# Mutating a minibinder against endoribonuclease YbeY

The target was endoribonuclease YbeY from a Gammaproteobacteria bacterium: MTNKNTQITITGDLEGLLFSETDAQLLIDVLSELDQDLRDKIIGKSLNIAFMSSESIHELNTNFLNNDKPTNVLSFPATKEDNAEGILGDVAICPKIIKEESTLQNKLERDHLFHLIVHSLLHLAGFDHKENVEADLMESLEIRALKKIGIANPY

The starting binder had 88 residues: MEEEEEEIDKEIEENIEKFGKNMSPEIKEEARKAYKELKENGAKGFFKAFLEYLSKPKTLKEEVDFAILFILIRRIMGKNKRRIYSSQ

Computed backbone of the complex, before any changes:
Amino acid sequence: MTNKNTQITITGDLEGLLFSETDAQLLIDVLSELDQDLRDKIIGKSLNIAFMSSESIHELNTNFLNNDKPTNVLSFPATKEDNAEGILGDVAICPKIIKEESTLQNKLERDHLFHLIVHSLLHLAGFDHKENVEADLMESLEIRALKKIGIANPY
Amino acid sequence: MEEEEEEIDKEIEENIEKFGKNMSPEIKEEARKAYKELKENGAKGFFKAFLEYLSKPKTLKEEVDFAILFILIRRIMGKNKRRIYSSQ
């Protein structure tokens, strides 16, 4: 094949969650089909996904986002300049919290994880949800992407 | 400028030591090597250094530790580029 896929690295202990580079590429491809501008920001770029403990993600959240608590996922988009050079960014994920949330919300762990990765990819592409219009657009893209792979509307 | 680059170098080193408090000296040194690649060869060189490290035998702890420092370095570099521009 002459076309390049995203260079995806997955590191850390998934603690029983099932997620592979193939899954990440599927989510990127599905999102890329929804919108050309989105495709231009995410397809064929380098992505790092790091699974880590709640303590580790807490320290990252505190240091970079001034939130003194653990969280399920953090998205670290590359700068616009680095994105243009083929770098999408980094995602930090806490599998413990994902499992806890899946149980509390009565969701399959796969479905919850896939939703959070799609959410993260949109952040890496420059989407935000600070304003209602942006939040509505982001949620719409998430719902549409997840539907393409058989996952129910998470909202 | 050169003075701002030296300040960024210092911030990177301080954060490697802060976040790396419970990491092996070898992991911290791999992070410093990757930072050098970032400065010399840009974001693509930095990611290539990450991939090269991941190809080596290592424990899961070492892998996660390096990934944390990798994210740290990339974020500090992005933050400082924006801060330098915004403060002017």

The site spanned target strands bearing Thr9, Thr11, Asn48, Phe76 and Asp90, a helix bearing Asn63 and Phe64, and nearby loops. The binder approached it mainly through its third and fourth helices. All structures and binding changes described here were computed, not measured. Each mutant was compared with the parent sequence, the best design up to that point.

## Glutamate 63 to glutamine and arginine 74 to leucine

The binder bearing these mutations was predicted to underperform the parent sequence severely. Its Glu63 had hydrogen-bonded to the backbone of target Gly12, and its Arg74 had formed a salt bridge with target Asp90. The mutant could not be placed reliably. Losing either charge might have been responsible.

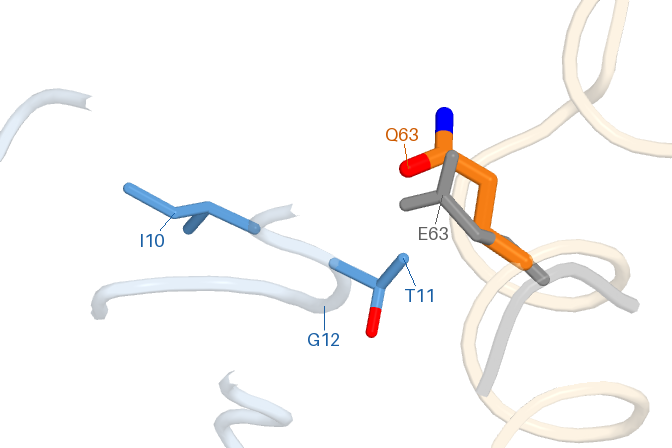
Glutamate 63 to glutamine near target Thr11 and Gly12, with the old side chain gray, the new one orange and target residues blue. Here and below, any dashes link polar atoms that lie close in one sampled model; the text goes by what most predictions agree on, which may be fewer bonds.

## Leucine 51 to glutamine and arginine 74 to lysine

After these mutations, the modelled binder held the target more loosely than the parent sequence did. Position 51 traded contact with target Gln7 for hydrogen bonds to target Thr6 and Thr9, while Lys74 kept the salt bridge. The contacts did not explain the loss.

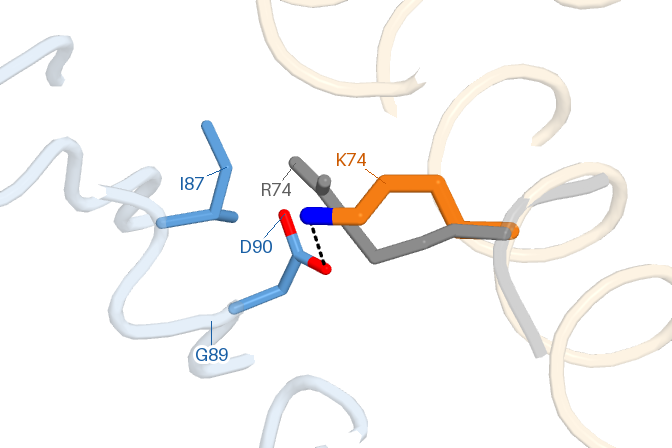
Arginine 74 to lysine near target Ile87, Gly89 and Asp90.

## Phenylalanine 47 to valine

This mutation appeared beneficial to predicted binding and was kept. The ring had rested against target Gln7, Ser46 and Leu47, whereas valine only grazed target Gln7, Ser46 and Ile87. Binder Phe19 also reached target Leu60. Removing bulk may have let the binder settle better.

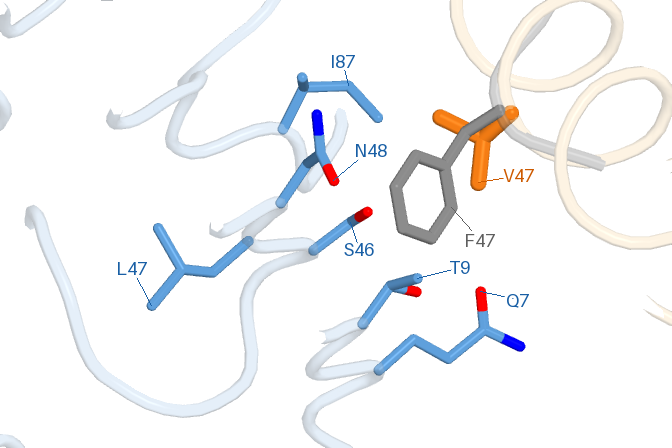
Phenylalanine 47 to valine near target Gln7, Ser46, Leu47 and Ile87.

## Leucine 60 to glutamate and arginine 74 to lysine

Following these mutations, predicted binding was sharply reduced, and no reliable pose emerged. Binder Leu60 had brushed target Gly12 and Asp13, so glutamate there may have been repelled by the aspartate. Lys74, already part of one weaker mutant, could also have contributed.

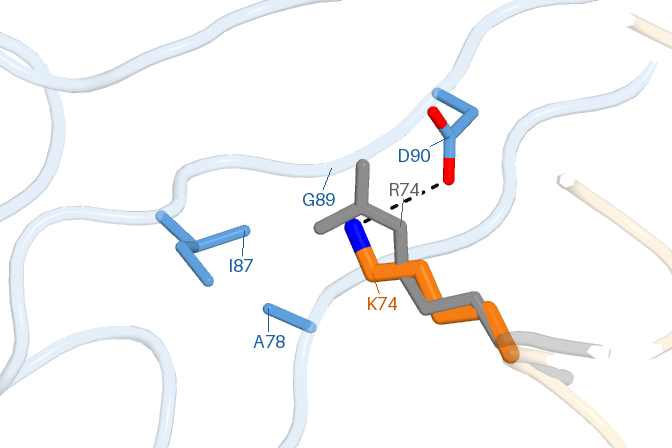
Arginine 74 to lysine near target Ala78, Ile87 and Asp90.

## Valine 47 to glutamine and serine 86 to aspartate

When these mutations were introduced, predicted binding improved, and both were carried forward. Gln47 lay against target Ser46 and Ile87 and hydrogen-bonded to target Asn48, which valine's side chain could not do. In the binder's tail, Asp86 hydrogen-bonded to target Thr71 and touched target Leu74, where serine had made no steady contact. Binder Arg83 also gained a salt bridge with target Asp128. Either mutation could have driven the gain.

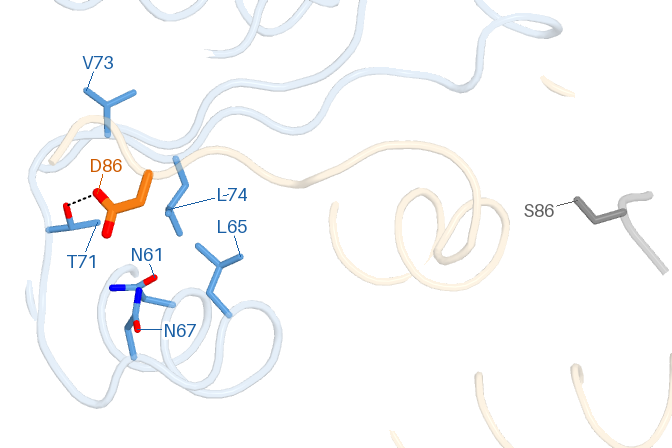
Serine 86 to aspartate near target Thr71 and Leu74, with the old binder superimposed on the new pose.

## Phenylalanine 19 to leucine

The binder bearing this first-helix mutation performed like the parent sequence in the prediction and was set aside. Phenylalanine had covered target Glu59, Leu60 and Asn63, while leucine reached only Asn63. The extra coverage apparently mattered little.

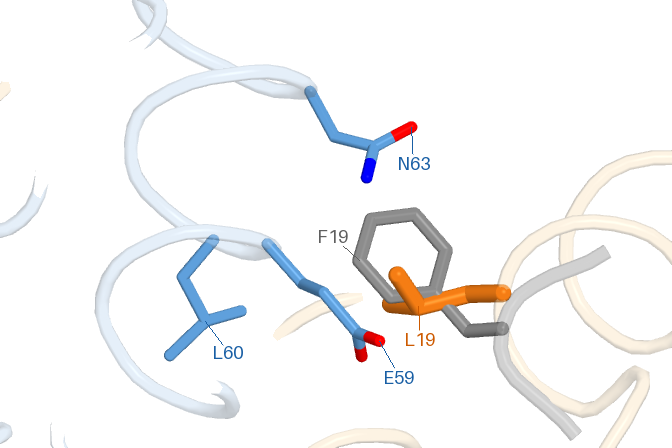
Phenylalanine 19 to leucine near target Glu59, Leu60 and Asn63.

## Leucine 54 to tryptophan and lysine 81 to isoleucine

After these mutations, the binder was expected to hold the target far more loosely. Trp54 kept leucine's contacts with target Thr9 and Thr11 and added Ile10. Ile81, however, lost lysine's contact with target Thr79 and salt bridge with target Glu81, and neighbouring binder Arg82 let go of target Pro77 and Ala78. A loosened tail was a plausible cause, though tryptophan's bulk was not excluded.

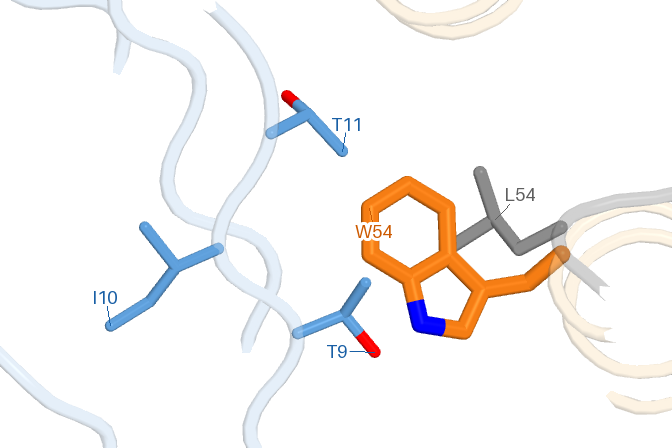
Leucine 54 to tryptophan near target Thr9, Ile10 and Thr11.

## Isoleucine 84 to proline

This tail mutation appeared inconsequential for predicted binding and was not adopted here. Isoleucine had nestled against target Phe64, Leu65 and Phe76. Proline made no steady contact, and binder Arg82 and Arg83 lost interactions too. Why these losses cost so little was unclear.

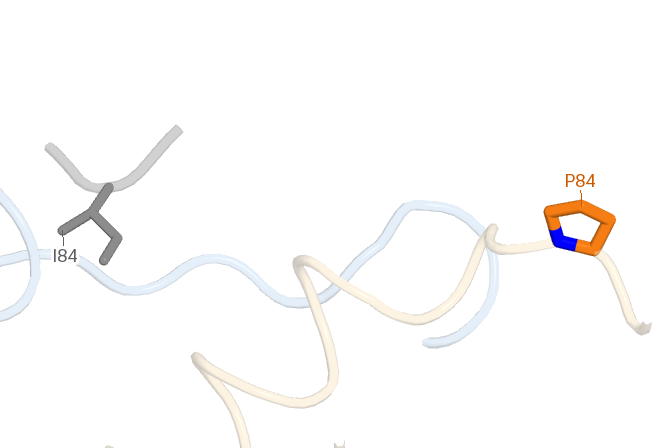
Isoleucine 84 to proline, with the old binder superimposed on the new pose and no target residue close enough to draw.

## Tyrosine 85 to histidine and aspartate 86 to threonine

Following these mutations, predicted binding was essentially unaltered, so the parent sequence stayed. Binder Tyr85 had formed a backbone hydrogen bond with target Ser75 and touched target Pro77, His123 and Asp128. Histidine retained only Asp128, and Thr86 lost the hydrogen bond to target Thr71. These tail contacts seemed dispensable in this combination.

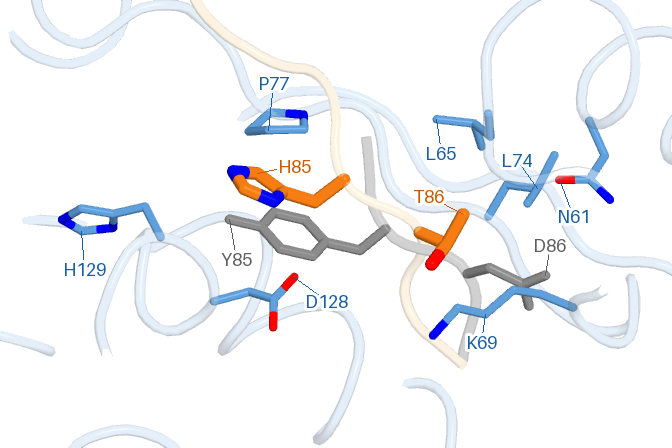
Tyrosine 85 to histidine and aspartate 86 to threonine near target Leu74, Pro77 and Asp128.

## Glutamine 47 to proline

When this mutation was introduced, predicted binding declined steeply. Proline lost glutamine's contacts, including the hydrogen bond to target Asn48, and binder Phe46 met the target instead. Binder Phe50, Leu60 and Arg74 also lost contacts. Because valine had been tolerated without that hydrogen bond, the likelier cause was distortion of the third helix by proline, which lacks a backbone NH.

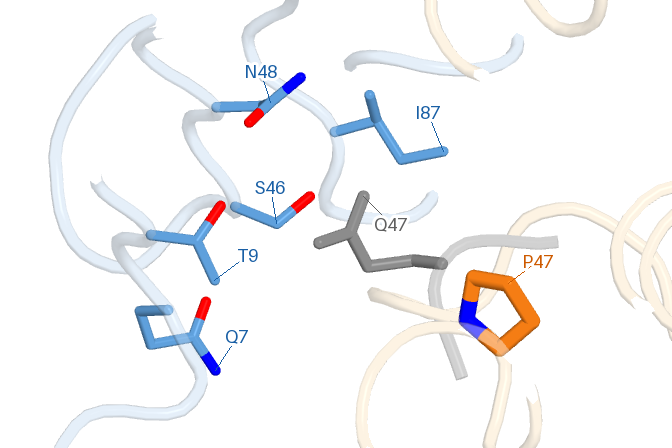
Glutamine 47 to proline near target Ser46, Asn48 and Ile87.

## Phenylalanine 70 to tyrosine and tyrosine 85 to valine

The binder bearing these mutations underperformed the parent sequence in the prediction. Either ring at position 70 only skimmed target Asn48 and Asp90. Val85 lost all of tyrosine's steady contacts, and binder Gln47 and Arg83 lost their hydrogen bond and salt bridge. Position 85 may have needed a ring, as histidine also offered, but valine was not tested alone.

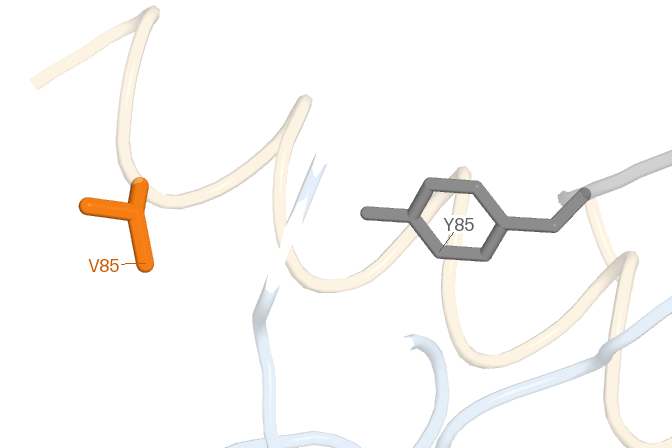
Tyrosine 85 to valine, with the old binder superimposed on the new pose and no target residue close enough to draw.

## Arginine 82 to threonine and arginine 83 to lysine

After these mutations, the modelled binder held the target more tightly and became the parent sequence. Thr82 kept contact with target Thr79 but gave up Pro77 and the backbone hydrogen bond to Ala78. Lys83 preserved the salt bridge with target Asp128, still near the like charge of target Lys130. With contacts lost rather than added, the gain had no evident explanation.

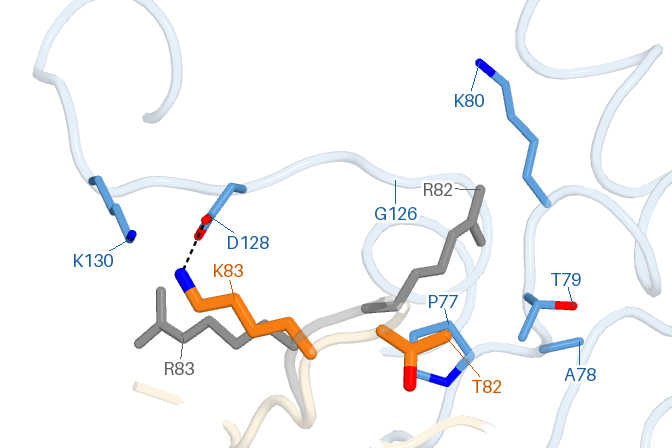
Arginine 82 to threonine and arginine 83 to lysine near target Thr79, Asp128 and Lys130.

## Leucine 38 to tyrosine and isoleucine 84 to proline

This pair appeared beneficial to predicted binding, and both mutations were retained. In the second helix, where leucine had made no steady contact, Tyr38 reached target Asp82 with a hydrogen bond. This time Pro84 kept isoleucine's contacts with target Phe64, Leu65 and Phe76. Proline's earlier neutrality pointed toward tyrosine as the cause, but the tail had since changed, leaving the credit uncertain.

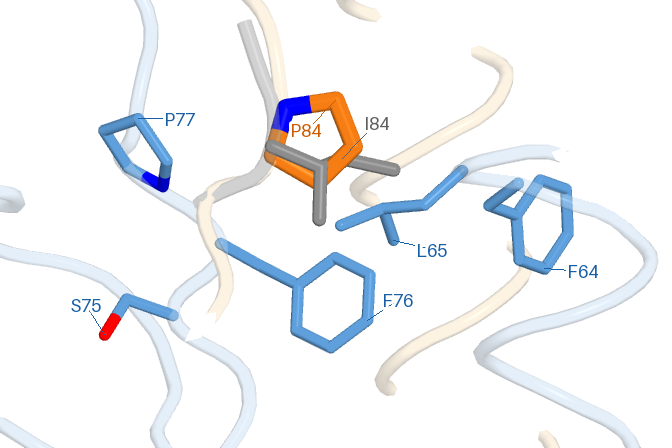
Isoleucine 84 to proline near target Phe64, Leu65 and Phe76.

## Alanine 67 to proline and lysine 83 to glycine

Following these mutations, predicted binding was reduced. Pro67 pressed closer to target Thr11 than alanine had, but may have strained the fourth helix. Gly83 forfeited the salt bridge with target Asp128, and binder Gln47 lost its hydrogen bond. The two mutations' effects could not be separated.

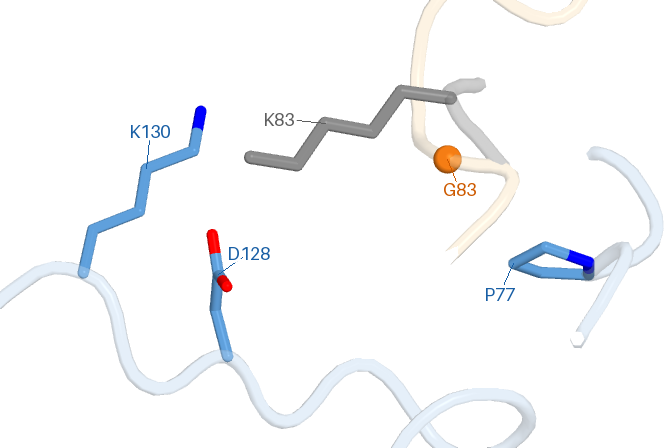
Lysine 83 to glycine near target Pro77, Asp128 and Lys130.

## Isoleucine 76 to tyrosine and serine 87 to threonine

When these mutations were introduced, predicted binding declined, and the parent sequence stood. Tyr76 hydrogen-bonded to target Asn63 and leaned on target Phe64, which isoleucine had only grazed. Thr87 kept serine's hydrogen bond to target Asn72 and added contacts with target Leu116 and His119. However, binder Phe19 and Leu72 both lost target Phe64, suggesting that tyrosine crowded them out.

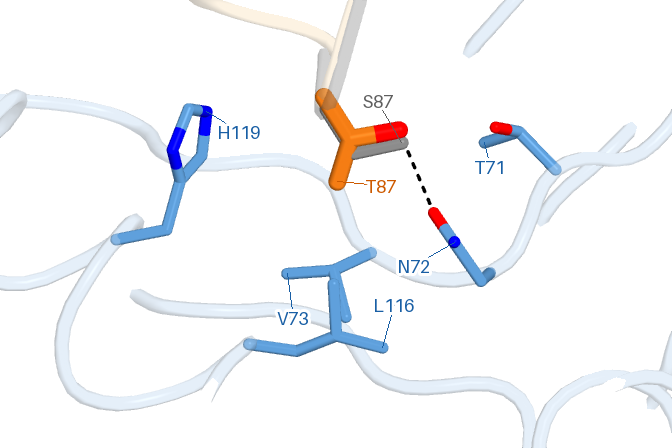
Serine 87 to threonine near target Asn72, Leu116 and His119.

## What the predictions favored

The best design overall had this sequence: MEEEEEEIDKEIEENIEKFGKNMSPEIKEEARKAYKEYKENGAKGFQKAFLEYLSKPKTLKEEVDFAILFILIRRIMGKNKTKPYDSQ

It differed from the start by Tyr38, Gln47, Thr82, Lys83, Pro84 and Asp86, and was predicted to bind far better, with a confidently modelled interface.

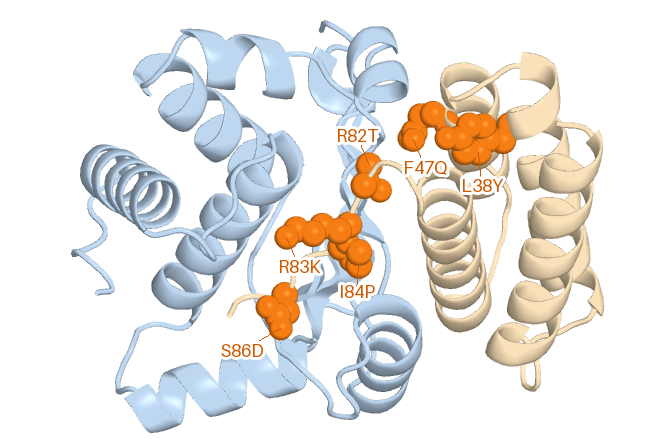
The final complex, with the target pale blue, the binder pale orange and side chains that differ from the start as orange spheres.

The predictions favored nonpolar binder residues at 50 and 54 over target Thr9, and at 71, 72 and 84 around target Phe64 and Phe76. Binder Glu63 by target Gly12 and Arg74 opposite target Asp90 seemed worth preserving, although neither was mutated alone. Also favored, always in combination, were binder Gln47 facing target Asn48, Tyr38 facing target Asp82, a positive residue at 83 facing target Asp128, and a ring at 85. Binder positions 19 and 86 tolerated some change.

The clearest thing to avoid was proline at binder position 47, where phenylalanine also did worse than valine. More tentatively, the predictions disfavored proline at 67, an acid at 60, loss of Lys81, and large rings at 54 or 76.